The target is the bacterial molybdopterin synthase sulfur carrier subunit.

Target sequence: MAHVTITAALARYTNGKTQFEYPNVATIKQLIRAFSEEFPEIKPHLEEGAAYAIDGQLFQESLLEPIQPDSEVHILPQLAGG

Starting minibinder sequence: SKQRRLLKKLLQYAADIAKKNPKAAVELADELAWLSEVVDGKRKYSRKELAKRMSKIFRIIAKYDQ

Folding the sequences together gives this model.
Amino acid sequence: MAHVTITAALARYTNGKTQFEYPNVATIKQLIRAFSEEFPEIKPHLEEGAAYAIDGQLFQESLLEPIQPDSEVHILPQLAGG
Amino acid sequence: SKQRRLLKKLLQYAADIAKKNPKAAVELADELAWLSEVVDGKRKYSRKELAKRMSKIFRIIAKYDQ
Repeated sequence: MAHVTITAALARYTNGKTQFEYPNVATIKQLIRAFSEEFPEIKPHLEEGAAYAIDGQLFQESLLEPIQPDSEVHILPQLAGG
Repeated sequence: SKQRRLLKKLLQYAADIAKKNPKAAVELADELAWLSEVVDGKRKYSRKELAKRMSKIFRIIAKYDQ
């Protein structure tokens, strides 16, 4: 089970729910697919711009990153600035 | 590095939340100070320490980013 937490900014598309568990997701792309099947309105926000923290390592614009069976995944809206 | 750029963006995102919410500012204070030093290259850290710090930052963000 991948353990997923999203920020409140994304929770508007999930009726306020911020914590999720998805079985059998091995990449960020697979996670997006599973998440979007449950919450279709979140899909464009996950596919473009979102940042993913997988076990404390950040990825942006990189959807083939592997996810381990019990990874902790955090999804944030696009990280701006620099 | 790519990780430093992303950590810098996370720092800005969390700092903006702290500006808007005093309770978030209190809870984030130590974590933002730590992250700022890391981003500036003033602090060594392990992957394990980074993961622990980021998990705490994300939990606070999830709590107050509304």

All structures and binding outcomes described here are computed predictions, not measurements.

## Step 1: Phe58Leu

The swap Phe58Leu, in the binder's third helix, is expected to help. The starting design cannot be placed on the target with confidence, whereas the new leucine settles against target Ala53, His74 and Leu76. Both side chains are hydrophobic, so leucine may simply fit this patch better than a broad, rigid ring. This variant becomes the template, the best design so far, on which further swaps are made and judged.

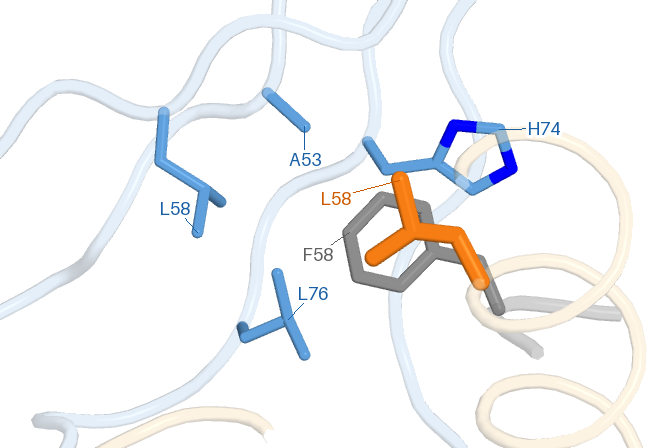
Phe58Leu beside target Ala53, Leu58, His74 and Leu76, with the old side chain gray, the new one orange and target residues blue. The close-ups each come from a single predicted structure, whose polar contacts are dashed; the text follows the consensus of the predictions, so the two can differ.

## Step 2: Asp65Pro

Asp65Pro, in the loop at the binder's end, is expected to make little difference. Aspartate rests against target Thr7, while proline only grazes target Ala8. Binder Ala62 gains a backbone-to-backbone hydrogen bond with that alanine, but binder Ile61 loses its contact with target Leu76. The gains and losses may cancel, and the template keeps Asp65.

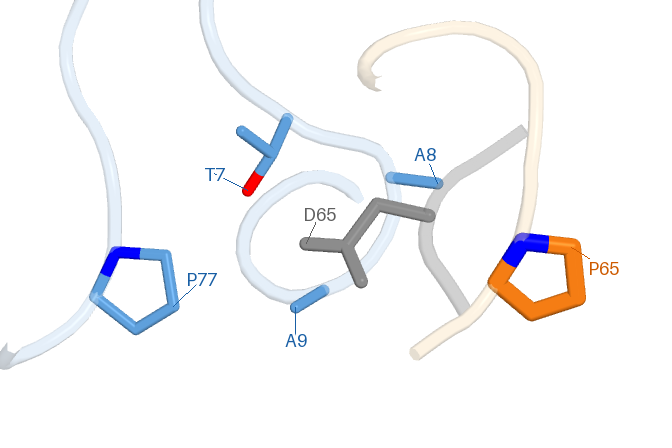
Asp65Pro with target Thr7, Ala8, Ala9 and Pro77.

## Step 3: Tyr13Glu

In the binder's first helix, Tyr13Glu is expected to hurt. The tyrosine lies against target Leu76, Pro77 and Leu79, and with glutamate the binder no longer has a reliable placement. A charged carboxylate is probably a poor substitute for an aromatic ring on such a nonpolar surface. Tyr13 stays.

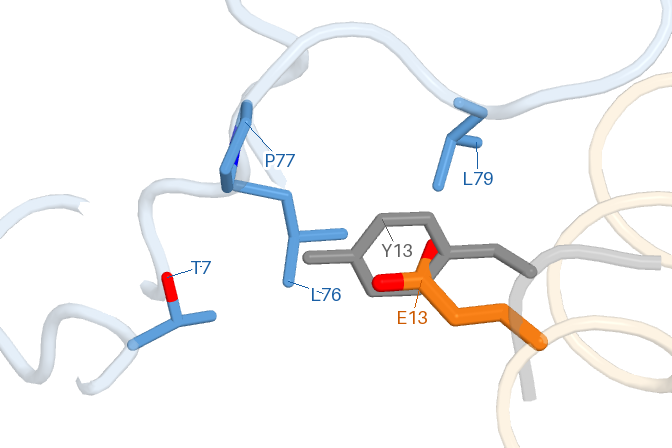
Tyr13Glu near target Thr7, Leu76, Pro77 and Leu79.

## Step 4: Leu10Gln

Leu10Gln, a turn earlier in the same helix, is expected to hurt badly. Binder Leu10 sits against the target's Leu58, a different residue from the binder leucine introduced in step 1. With glutamine, the arrangement of the complex becomes uncertain. The side chains are similar in size, which points to polarity as the likely problem. The swap is dropped.

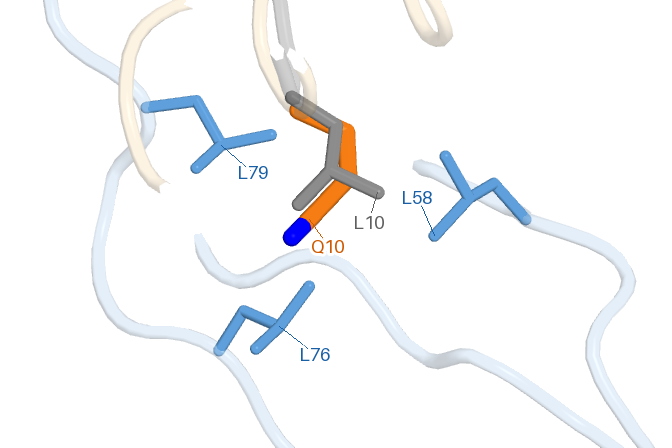
Leu10Gln alongside target Leu58, Leu76 and Leu79.

## Step 5: Ser55Asn

Back in the third helix, Ser55Asn is expected to help a great deal. Serine forms a hydrogen bond with target Glu72. Asparagine instead lies against target Asp55 and Glu72 and hydrogen bonds to the backbone of target Gly56, plausibly because its amide reaches farther than a hydroxyl.

The gain comes even though binder Ile61 loses contact with target Leu76, and binder Asp65 with target Thr7. Asn55 joins Leu58 in the template.

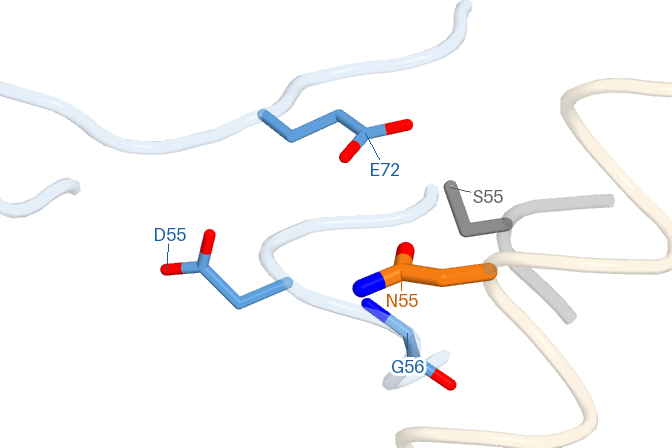
Ser55Asn with target Asp55, Gly56 and Glu72.

## Step 6: Leu58Asn

The binder swap Leu58Asn is expected to hurt severely. Leucine spans target Ala53, His74 and Leu76, but asparagine retains only His74. Binder Leu6 also parts from target Gln60, and binder Tyr13 from target Leu76.

New contacts do not make up for this: binder Lys8 meets target Gly82, binder Arg47 hydrogen bonds to target Gln57, and binder Asp65 returns to target Thr7. Taken with step 1, this suggests that position 58 needs both leucine's shape and its nonpolar character. The template is unchanged.

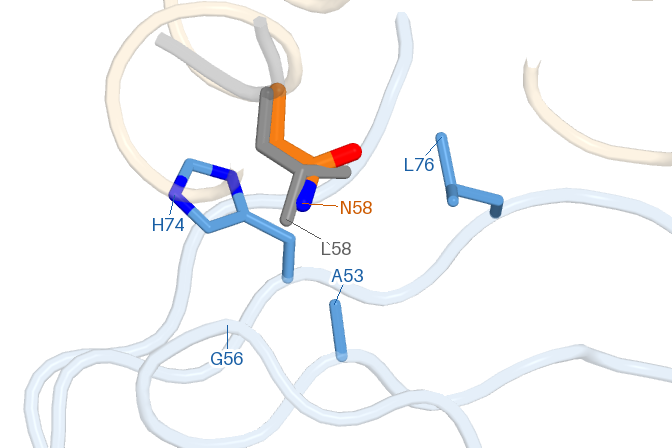
Leu58Asn among target Ala53, Gly56, His74 and Leu76.

## Step 7: Asn55Phe

Asn55Phe is expected to hurt greatly. The ring lies against target Asp55, Glu72 and His74, but cannot form asparagine's hydrogen bond to the target Gly56 backbone. Elsewhere, binder Gln3 gains a hydrogen bond to the backbone of target Leu58, and binder Leu6 loses target Gln60. Covering acidic groups with a nonpolar ring probably adds to the cost of the missing bond. The template keeps Asn55.

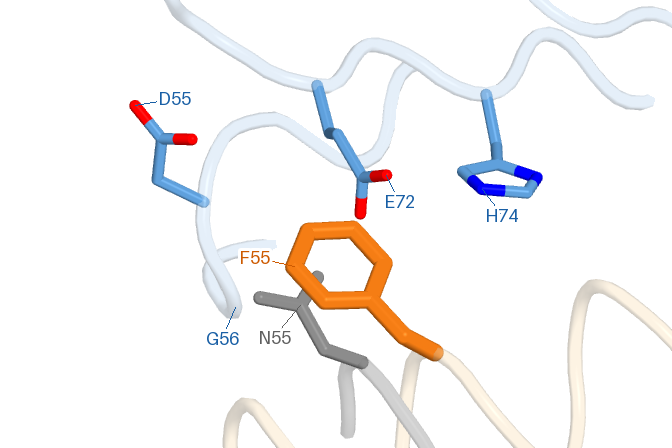
Asn55Phe beside target Asp55, Gly56, Glu72 and His74.

## Step 8: Leu6Asn

Early in the first helix, Leu6Asn is expected to hurt. Leucine lies across target Leu58, Phe59 and Gln60. Asparagine still touches target Leu58 and hydrogen bonds to its backbone and to Gln60, but gives up Phe59. Polar groups must shed water to pair up, so these bonds may be worth less than the nonpolar contact they replace. Leu6 remains.

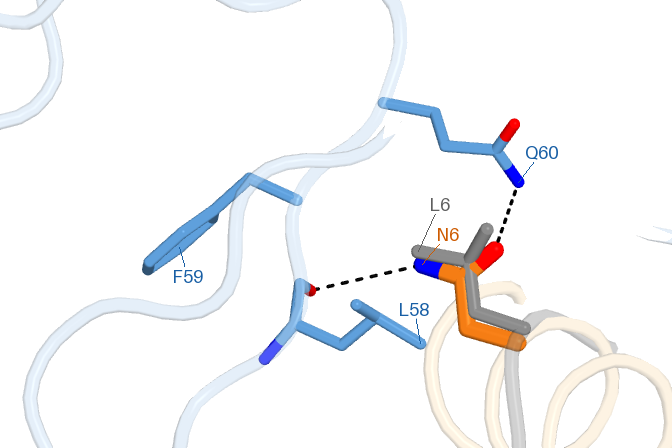
Leu6Asn with target Leu58, Phe59 and Gln60.

## Step 9: Leu7Ile and Val26Arg

Together, Leu7Ile in the first helix and Val26Arg in the second are expected to help. Leu7 has no consistent contact with the target, and isoleucine only brushes target Leu58. Position 26 makes no lasting contact as either valine or arginine. The contacts do not explain the gain, and neither swap can be credited alone. Both enter the template.

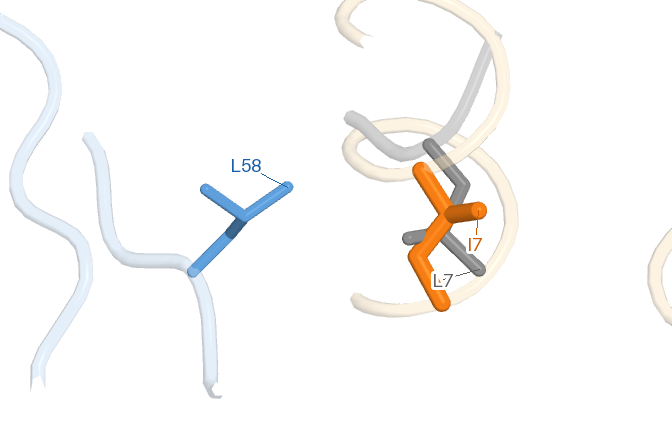
Leu7Ile next to target Leu58.

## Step 10: Arg59Val

Arg59Val, in the third helix, is expected to hurt. Arginine forms a salt bridge with target Glu72, whereas the short, uncharged valine only skims target His74. Binder Asn55 loses its contact with Glu72 as well. A long, positive side chain seems to suit this acidic spot, and Arg59 is retained.

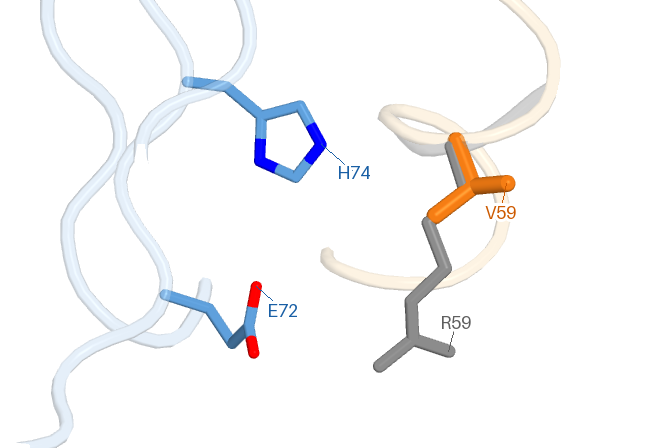
Arg59Val near target Glu72 and His74.

## Step 11: Ile61Val

Little change is expected from Ile61Val, farther along the third helix. In the current template, isoleucine again rests against target Leu76, while valine, one carbon smaller, hardly reaches it. As step 5 also suggests, this contact seems to contribute little. The template stays as it is.

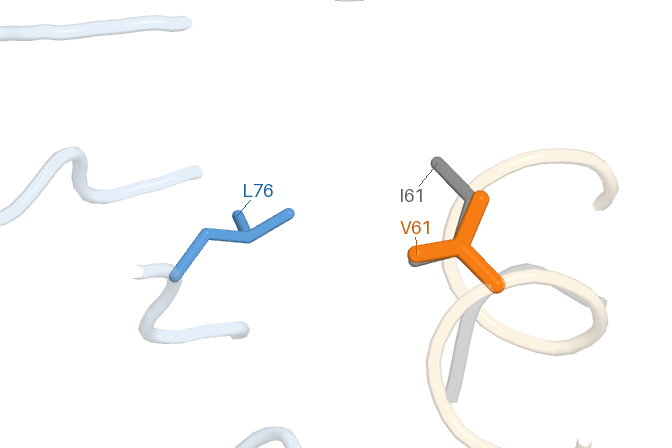
Ile61Val beside target Leu76.

## Step 12: Leu10Tyr

Returning to the first helix, Leu10Tyr is expected to hurt. In place of leucine's contact with target Leu58, tyrosine reaches target Ala51, Leu76 and Leu79 and hydrogen bonds to the backbone of target Pro77. The binder's own Ala51 also meets target Gly56.

However, binder Tyr13 loses target Leu76, and binder Leu58 loses target Ala53. The larger ring appears to make its contacts at its neighbors' expense, so a side chain that touches more is not necessarily an improvement. Leu10 stays.

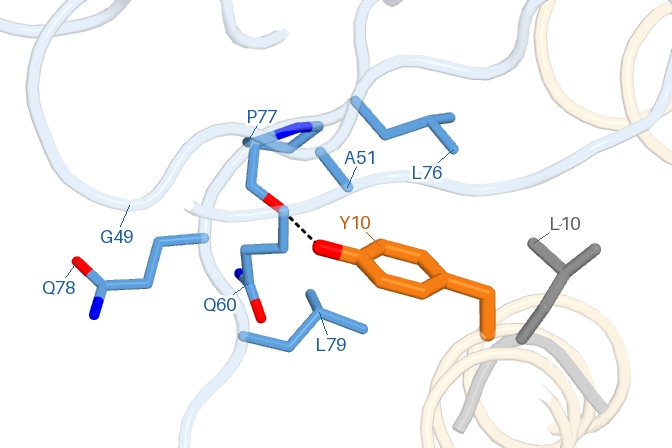
Leu10Tyr with target residues including Ala51, Leu76, Pro77 and Leu79.

## Step 13: Glu31Pro

Glu31Pro, in the second helix, is expected to be roughly neutral. Neither residue stays in contact with the target, although binder Gln3 picks up target Gln57 and binder Tyr13 loses target Leu76. Proline generally destabilizes helices, so a neutral prediction is no assurance that the fold would tolerate it. The swap is not carried forward.

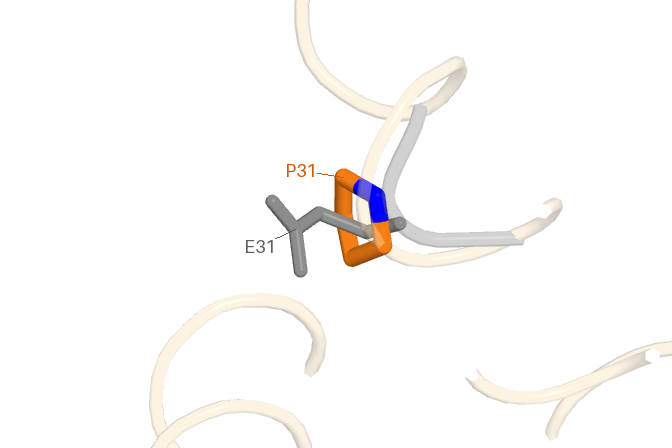
Glu31Pro, with no target residue near enough to be shown.

## Step 14: Tyr13Phe

Tyr13Phe is expected neither to help nor to hurt. The template's tyrosine touches target Leu76 and Leu79, and phenylalanine keeps both while adding Pro77. Binder Asp65 also gains a hydrogen bond to the backbone of target Ala8. Set beside the glutamate of step 3, this suggests that the ring does the work and the hydroxyl is dispensable. The template retains tyrosine.

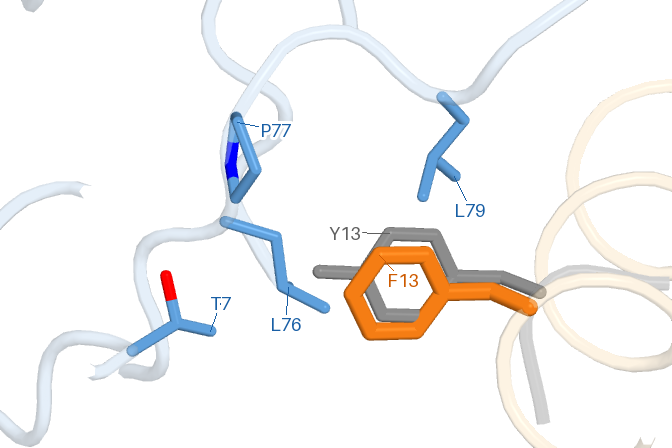
Tyr13Phe alongside target Thr7, Leu76, Pro77 and Leu79.

## Step 15: Ile7Tyr and Tyr13Val

The first-helix pair Ile7Tyr and Tyr13Val is expected to hurt. Tyr7 lies more fully against target Leu58 than isoleucine does, and hydrogen bonds to the backbone of target Gly56. Val13, however, loses target Leu76 and keeps only a faint contact with Leu79. Removing the ring at position 13 is a plausible cause, though the effects of the two swaps cannot be separated. Neither is kept.

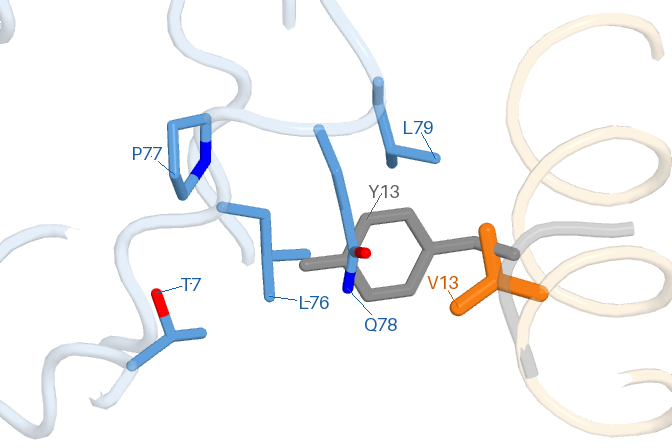
Tyr13Val with target Thr7, Leu76, Pro77, Gln78 and Leu79.

## Step 16: Ile7Trp and Gln66Trp

Combining Ile7Trp in the first helix with Gln66Trp in the terminal loop is expected to hurt. Despite its size, Trp7 only grazes target Leu58, as isoleucine does. Trp66 turns a light touch on target Ala8 into fuller contact, but binder Leu6 loses target Phe59. The added bulk may shift how the first helix sits, although neither swap can be singled out. Both are dropped.

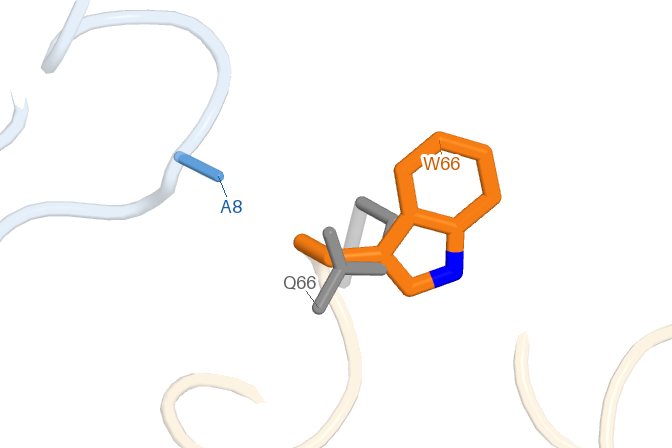
Gln66Trp next to target Ala8.

## Step 17: Lys9Gln

No real difference is expected from Lys9Gln in the first helix. Lysine runs along target Leu79 and Gly81, and glutamine along target Leu79 and Ala80. The lysine forms no salt bridge with the target, which may be why its charge can go without penalty. The template keeps Lys9.

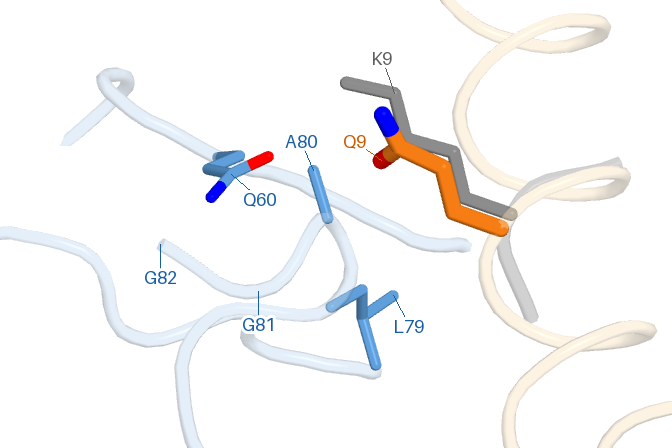
Lys9Gln near target Gln60, Leu79, Ala80, Gly81 and Gly82.

## Step 18: Gln3Arg

Near the start of the first helix, Gln3Arg is expected to leave binding about the same. Glutamine hydrogen bonds to the backbone of target Leu58, while arginine makes only glancing contact with target Gln57. That hydrogen bond appears to add little, perhaps because water can readily replace it. Gln3 stays.

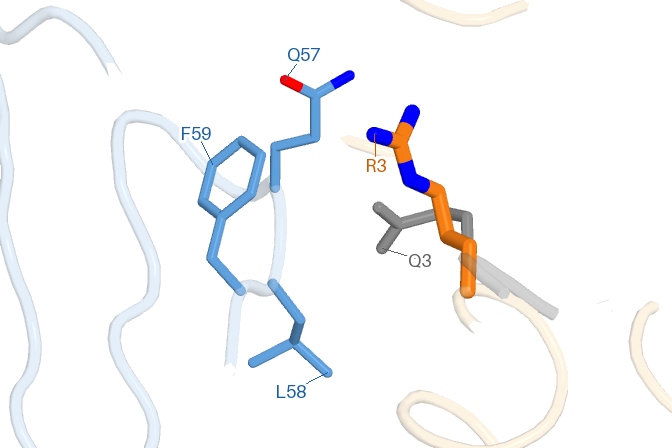
Gln3Arg with target Gln57, Leu58 and Phe59.

## Step 19: Ala51His

Ala51His, in the binder's third helix, is expected to have little effect. Alanine lightly touches target Asp55 and Gly56, and histidine sits more fully against target Gly56 and Gln57. Binder Asn55, a turn away, loses its contact with target Glu72, which may offset the gain. The template is unchanged.

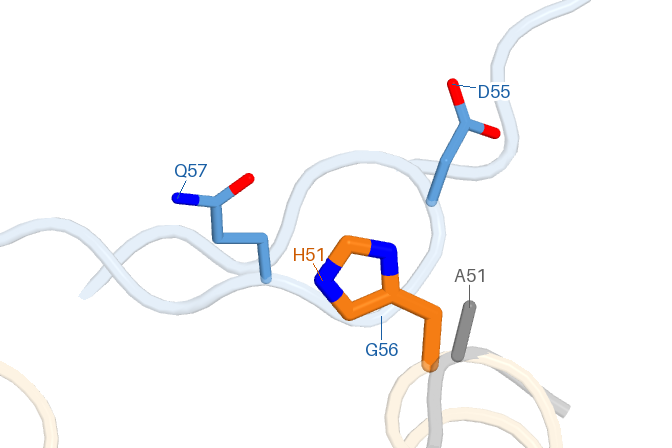
Ala51His beside target Asp55, Gly56 and Gln57.

## The resulting design

The best design overall is the template from step 9, carrying Leu7Ile, Val26Arg, Ser55Asn and Phe58Leu. It is predicted to be far better than the starting design, and its interface is modelled with confidence.

Final sequence: SKQRRLIKKLLQYAADIAKKNPKAARELADELAWLSEVVDGKRKYSRKELAKRMNKILRIIAKYDQ

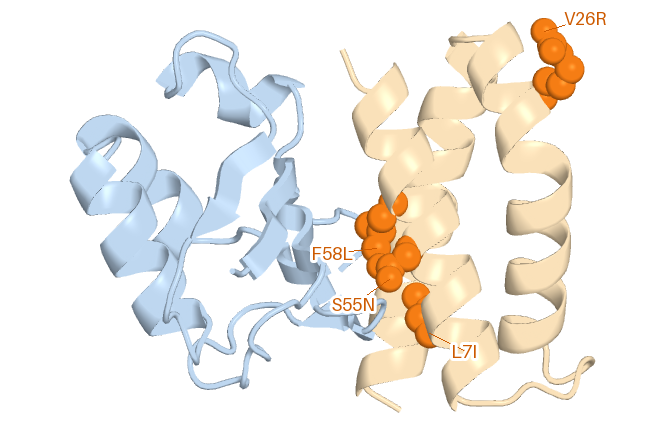
The whole final complex, with the target pale blue, the binder pale orange and side chains that differ from the start as orange spheres.

## What this target wants from a binder

The predictions favor a largely nonpolar face built from the binder's first and third helices. On the first, they favor leucine at position 6 against target Leu58, Phe59 and Gln60, leucine at position 10 against target Leu58, and tyrosine or phenylalanine at position 13 over target Leu76 and Leu79. On the third, position 58 does best as leucine, fitted against target Ala53, His74 and Leu76. Binder Met54 also contacts target Gly56 and Leu58, but no swap tests its importance.

Beside this face, the predictions favor specific polar partners: binder Asn55 hydrogen bonding to the backbone of target Gly56, and binder Arg59 pairing with target Glu72. Binder Ile7 and Arg26 are favored as a pair, for reasons the contacts leave open, while positions 3, 9, 31, 51, 61 and 65 each tolerate the swap tried there.

The predicted choices to avoid are polar or charged replacements at binder positions 6, 10, 13 and 58, aromatic rings at 10, 55 and 58, and a short, uncharged side chain at 59.